# A minibinder's sheet against a DNA repair protein

An asparagine sits at the end of a helix in methylated-DNA--protein-cysteine methyltransferase from Archaeoglobales, offering a polar side chain beside hydrophobic and charged neighbours. A 91-residue minibinder faces this site with its β-strands.

Target sequence: MIESLSVEWKVFVNVYIENGKVFKVEFSKNPVEEKFVSTTAKMLKKDLEKYFSGRRVDFRKYDVDLRVSSFVKSVLEIVKNIPYGKVVTYGYLARILKTSPRAIGIALKLNPVPVIIPCHRVVAKDGLGGFSAGVWIKRELLKLEGATFLSQQL

Starting binder: SEEEELYELVKNLAEEPANTREEFKKAIKILKKRMKKLGVEVLGEFLEFDEEEGPKYYAFLVVRYKGRLFLVYVYRREEGVAVVYLVKLIQ

Modelled complex:
Amino acid sequence: MIESLSVEWKVFVNVYIENGKVFKVEFSKNPVEEKFVSTTAKMLKKDLEKYFSGRRVDFRKYDVDLRVSSFVKSVLEIVKNIPYGKVVTYGYLARILKTSPRAIGIALKLNPVPVIIPCHRVVAKDGLGGFSAGVWIKRELLKLEGATFLSQQL
Amino acid sequence: SEEEELYELVKNLAEEPANTREEFKKAIKILKKRMKKLGVEVLGEFLEFDEEEGPKYYAFLVVRYKGRLFLVYVYRREEGVAVVYLVKLIQ
């Protein structure tokens, strides 16, 4: 059974859970019909409401279902440990994984569960970089966390 | 498993005071030096300090050991010492 929940922020944050694992998070203009009964889903909804009210939450306690390549999974496994309110660069991760900043960027676009795995905490050296749901959402997430980031240069 | 091997290798390297942020940072520095001597190369680290519900200090170390990448999880125990809690193979 697929469970669904929705949290209202500047947009709706829609979250989908199957077999106790989060497999999709999306930002949308519309909520989804909520259908959840599990303790995991109830806890996650409360934690997301806390997070979007501007409070620190550690989402690492939630299991995720990553249907991605081995390389993408390696990137996301490191990224989920970037602390709340902190950022790192694509180059930092690229050095660790012996790859290019572009390859890191491509991997982050494939993150199925943004917020839960905090890909928004990876930025360019001279600006925000990209974000699959739109750079404005990334900016607002970083602002919510009180994170410092560099001015963008276009 | 290599995870268990690495955990056994590093679990007793942290016995440093960690009552404050600065003590925890120092403990992590010492742990990294000890890891290097044992052939565990630290490639990256993330430090997290959360004092809202008591002092909760964490370090996440990305390391290379025997050609493979691992995450080494360090936290402050309630007794005020830094300990290795978890080792996870990444790659």

Every structure and outcome here is a computed view of the interface, not a laboratory measurement. Each mutant is compared with the parent, the best design so far.

## Strands 1, 2 and 4

Problem: Is L43K+F46Q+F49I+V62M predicted to bind more strongly or weakly than the parent?

Solution: Far more weakly, with no reliable placement on the target. The parent's Phe46, on strand 1, nestles among target Ile78, Asn81, Ile82, Pro83, Val88 and Tyr92, while its Val62 meets target Ile78 and Ile96. Polar glutamine probably suits this largely hydrophobic patch poorly, though the other swaps may contribute.

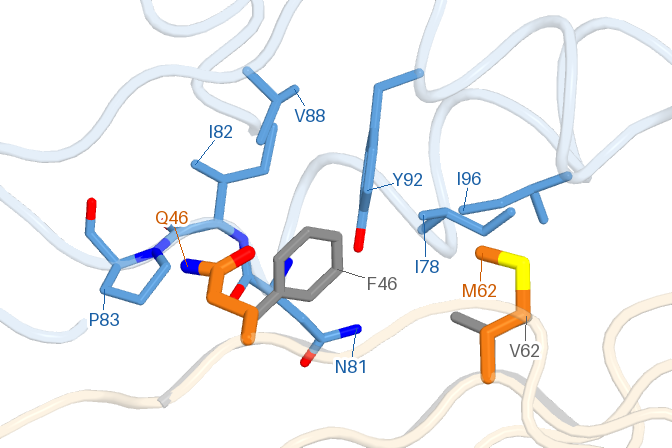
F46Q+V62M on the parent's pose, with old side chains gray, new ones orange, and target residues, including Ile78, Tyr92 and Ile96, blue. These views use one predicted model apiece and draw its polar contacts as dashes; the text counts only contacts that most of the models share.

Problem: Does I90R+Q91K rate as positive, negative or null for predicted affinity?

Solution: Strongly negative, most likely; the binding geometry becomes uncertain. On strand 4, the parent's Ile90 rests against target Ser74, Glu77 and Ile78, whereas its Gln91 only grazes the surface. A long, charged arginine may fit that helix face badly, but neither swap is tested alone.

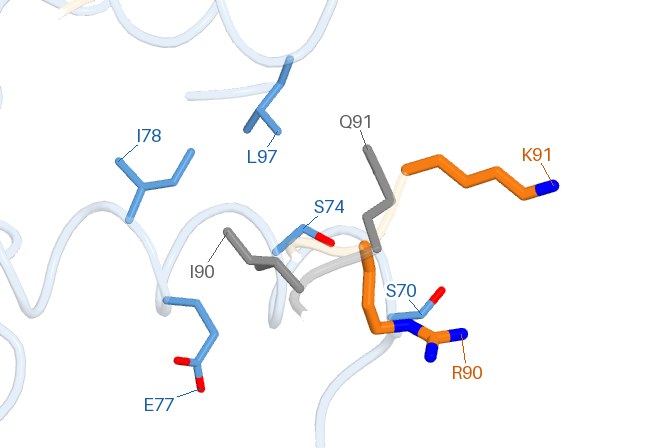
I90R+Q91K beside target Ser74, Glu77, Ile78 and Leu97.

Problem: What is the predicted binding outcome of E48K+D50L?

Solution: A large reduction, leaving no dependable complex. The parent's Glu48 forms salt bridges with target Arg56 and Arg60, and its Asp50 lies against Arg56. Removing both acids and adding lysine plausibly turns attraction into repulsion.

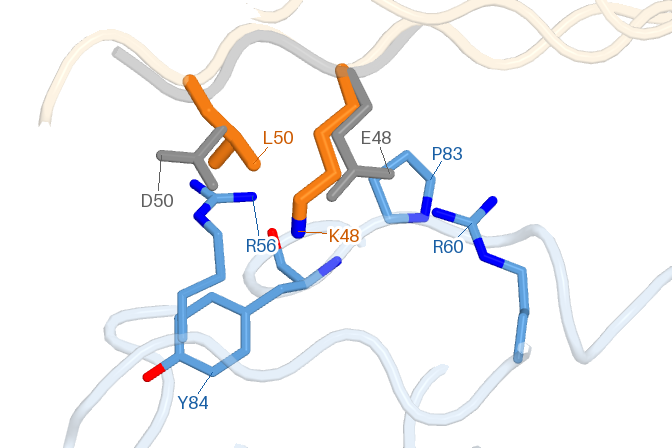
E48K+D50L on the parent's pose, near target Arg56, Arg60 and Pro83.

## The rim and the central patch

Problem: Is L47M+E52R+R64K+L69I a stronger or weaker binder than the parent?

Solution: Much weaker in the prediction, which settles on no clear arrangement. Binder Glu52, in a loop, pairs with target Arg55 in the parent, so charge reversal is a reasonable suspect. The milder swaps, near target Pro83, Ile96, Leu97 and Lys98, could also matter.

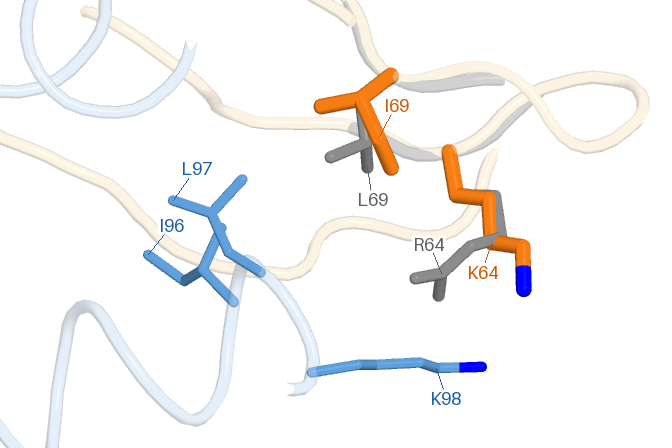
R64K+L69I on the parent's pose, by target Ile96, Leu97 and Lys98.

Problem: Is F46V+L71Q+K88G+I90N positive, negative or null for computed affinity?

Solution: Very negative, most likely, and the binder cannot be placed with confidence. The mutant shrinks Phe46, makes positions 71 and 90 polar, and removes the lysine that pairs with target Glu77. These effects cannot be separated.

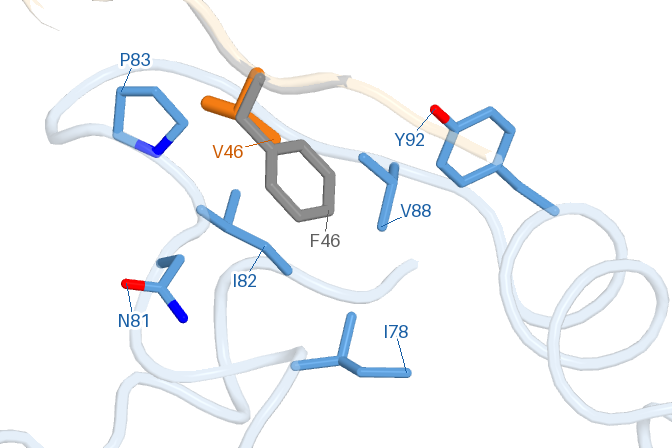
F46V on the parent's pose, among target Ile78, Pro83 and Tyr92.

Problem: What does L43F+F46N+L47F+K88L do to modelled binding?

Solution: It brings a large reduction, without a trustworthy interface. The parent's Leu43 and Leu47 only brush target Ile96 and Pro83, respectively. Rings at these marginal positions apparently cannot make up for losing the binder's Phe46 ring and Lys88 salt bridge.

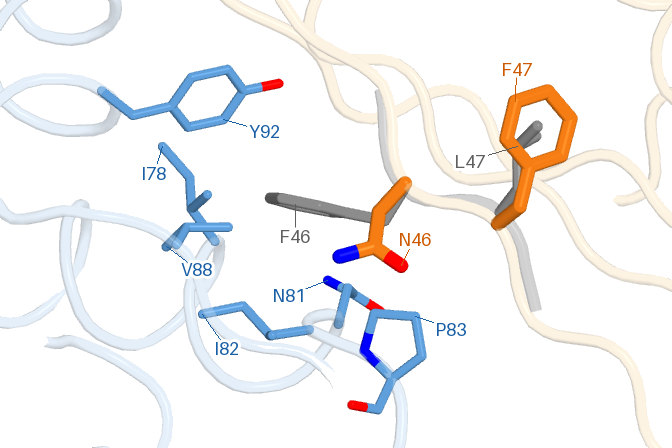
F46N+L47F on the parent's pose, facing target Ile82, Pro83 and Tyr92.

## Along strands 1 and 4

Problem: Is E48D expected to bind more strongly or weakly than the parent?

Solution: More strongly, and it becomes the parent. Binder Asp48 keeps glutamate's salt bridges to target Arg56 and Arg60 and its contact with Pro83. Binder Asp50 and Glu53 also gain salt bridges to target Arg56 and Lys50, respectively. The shorter acid may seat this edge more comfortably against the basic surface.

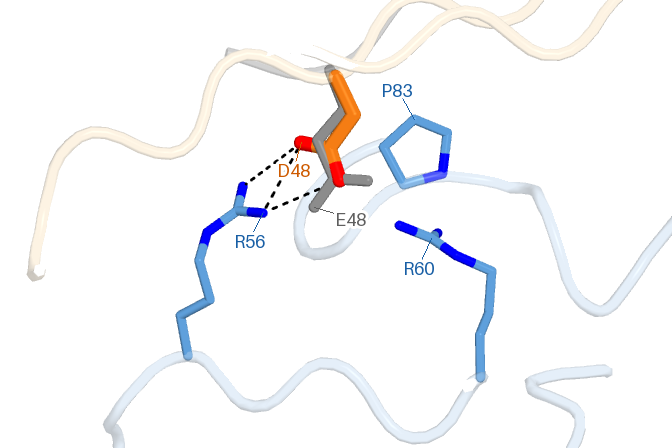
E48D with target Arg56, Arg60 and Pro83.

Problem: How does F46L+L47G+L69I+I90L rate for predicted affinity: positive, negative or null?

Solution: Sharply negative, most likely, with no convincing docked structure. Leucine keeps binder positions 46 and 90 hydrophobic but changes the shapes presented to target Ile78, and glycine may loosen strand 1. Any of these could be responsible.

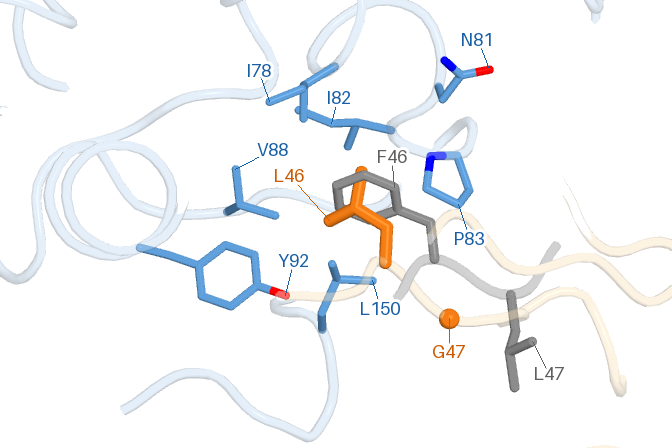
F46L+L47G near target Ile78, Pro83, Tyr92 and Leu150.

Problem: What is the computed binding outcome of E45R+R64I?

Solution: No meaningful shift, so the parent stays. Binder residue 45 hydrogen-bonds to target Tyr92 through its backbone, and arginine preserves that bond. Binder Ile64 removes a positive charge near target Lys98 but finds no lasting contact. Elsewhere, packing shifts and the binder's Glu53 salt bridge disappears, so gains and losses may cancel.

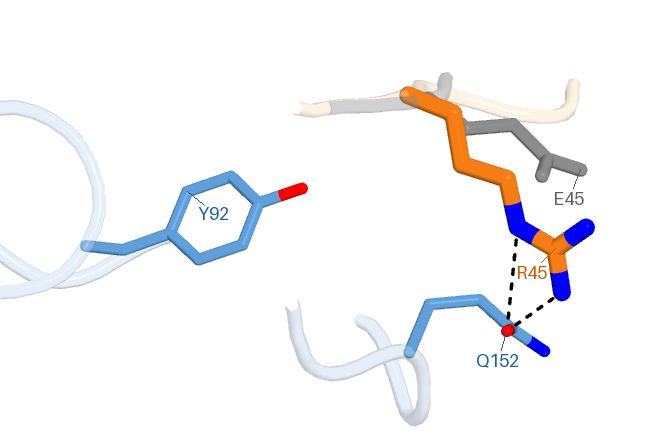
E45R beside target Tyr92 and Gln152.

Problem: Is I90S a stronger or weaker binder than the parent?

Solution: Far weaker by prediction, its position on the target unresolved. The parent's Ile90 presses on target Glu77 and Ile78 while its backbone bonds to Ser74. Serine could offer the same backbone bond, so this lone swap points to the importance of hydrophobic bulk.

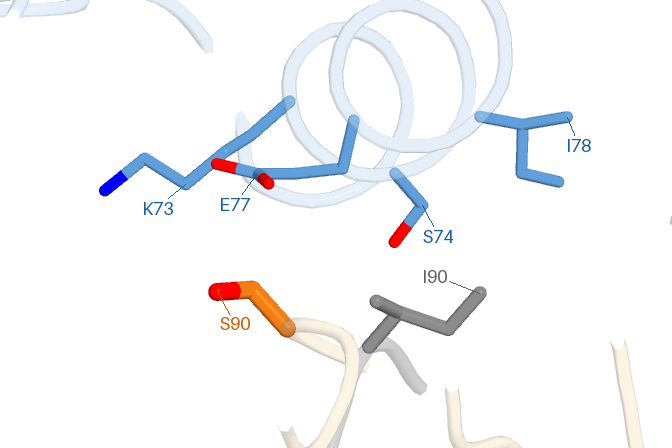
I90S against target Ser74, Glu77 and Ile78.

Problem: Would you rate L43M+D50Y positive, negative or null for modelled affinity?

Solution: Negative, most likely. Binder Met43 remains marginal, while Tyr50 trades a salt bridge with target Arg56 for a hydrogen bond. The binder also loses its Glu53 salt bridge and Ile90's contact with target Glu77. New contacts with target Asn81 and Leu150 apparently do not compensate.

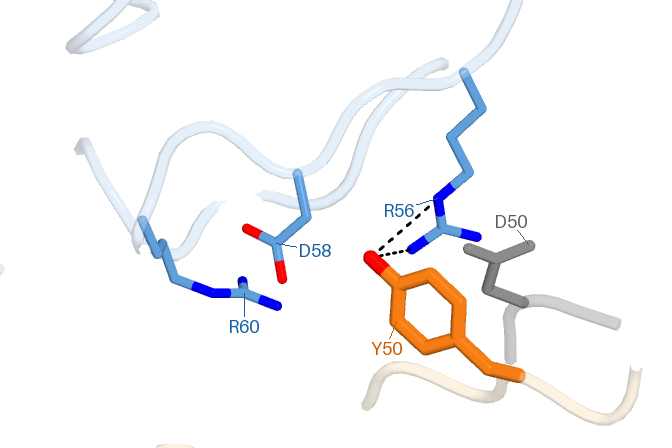
D50Y near target Arg56, Asp58 and Arg60.

## The sheet against the target helix

Problem: What happens to predicted binding with F60S+L71I?

Solution: A large improvement, and both swaps carry forward. On strand 2, binder Phe60 lies against target Arg60 and Asn81; serine keeps the Asn81 contact and adds a hydrogen bond to it. On strand 3, binder Ile71 adds a light touch on target Ile78, and binder Tyr73 now meets Asn81. A small hydroxyl plausibly suits this polar spot better than a ring, although neither swap is isolated.

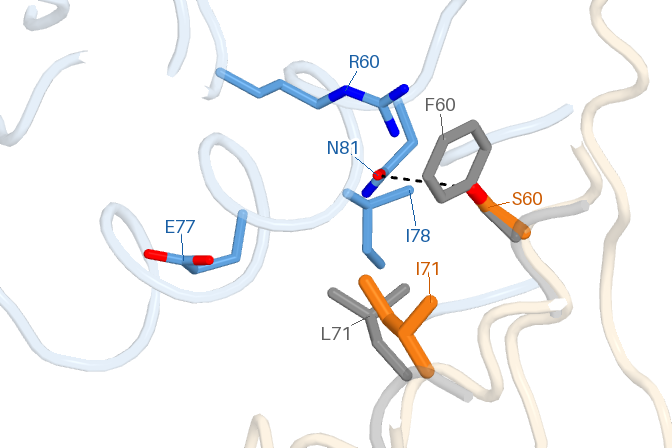
F60S+L71I with target Arg60, Glu77, Ile78 and Asn81.

Problem: Is I90V predicted to be stronger or weaker than this parent?

Solution: Weaker. Binder Ile90 leans on target Ser74 and Ile78, whereas valine meets Ser70 and makes a backbone hydrogen bond to Ser74. Binder Lys88 also loses its salt bridge to target Glu77. Trimming a single carbon seems to shift strand 4 along the helix.

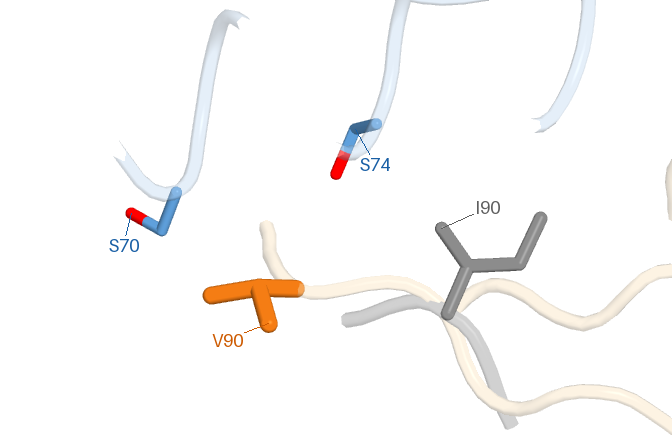
I90V by target Ser70 and Ser74, with the parent laid onto the mutant's pose.

## Strand 1 and its neighbours

Problem: Is V40I+L43V+D50N+Y58R positive, negative or null for expected affinity?

Solution: Positive, most likely, making this mutant the parent. Binder Ile40 has no steady contact, Val43 eases away from target Ile96, and Asn50 touches target Arg56 without the former salt bridge. Binder Arg58 even brings a like charge near target Arg60. Binder Phe46 and Arg64 do gain packing against target Leu150 and Lys98, respectively, but the contacts do not clearly explain the result.

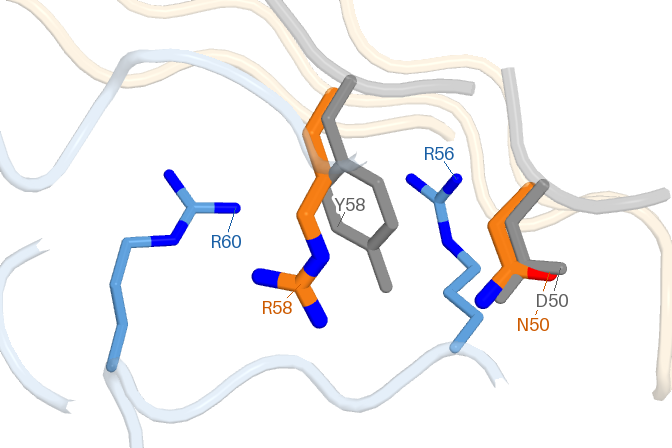
D50N+Y58R beside target Arg56 and Arg60.

Problem: What is the modelled binding outcome of F46I?

Solution: A reduction. Binder Ile46 still reaches target Asn81, Ile82 and Pro83, but loses the ring's contacts with Ile78, Tyr92 and Leu150. This single swap suggests that the patch rewards phenylalanine's reach as well as its hydrophobicity.

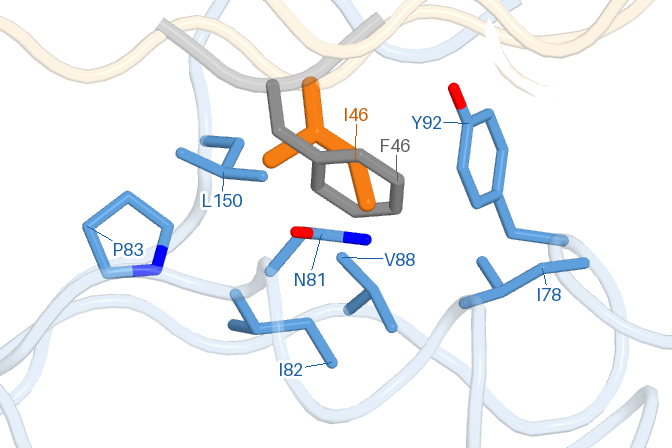
F46I among target Ile78, Asn81, Pro83, Tyr92 and Leu150.

## The whole interface

The best design carries V40I+L43V+E48D+D50N+Y58R+F60S+L71I. It is predicted to bind far better than the start, with a confidently modelled interface.

Final binder: SEEEELYELVKNLAEEPANTREEFKKAIKILKKRMKKLGIEVVGEFLDFNEEEGPKYRASLVVRYKGRLFIVYVYRREEGVAVVYLVKLIQ

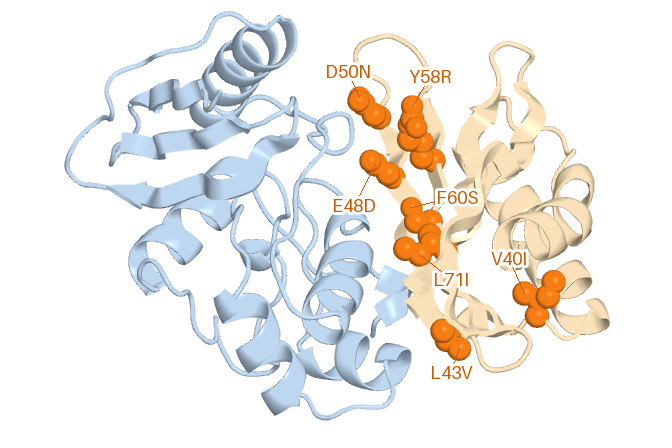
The final complex, with the target pale blue, the binder pale orange, and side chains that differ from the start as orange spheres.

The predictions favor a binder anchored by phenylalanine at 46, spanning the patch around target Ile78, Pro83 and Tyr92, and isoleucine at 90, against the helix bearing target Ser74. They prefer aspartate to glutamate at binder position 48, facing target Arg56, and favor the pairing of a small, polar Ser60 with a branched Ile71 near target Asn81 and Ile78. Binder Val62 supplies hydrophobic packing and Lys88 a salt bridge to target Glu77, though neither is tested alone. Binder position 45 bonds through its backbone and appears more tolerant, and position 50 need not stay charged.

The predictions argue against smaller or polar side chains at binder positions 46 and 90 and, less directly, against positive charges at 48 and 52, opposite the target's arginines.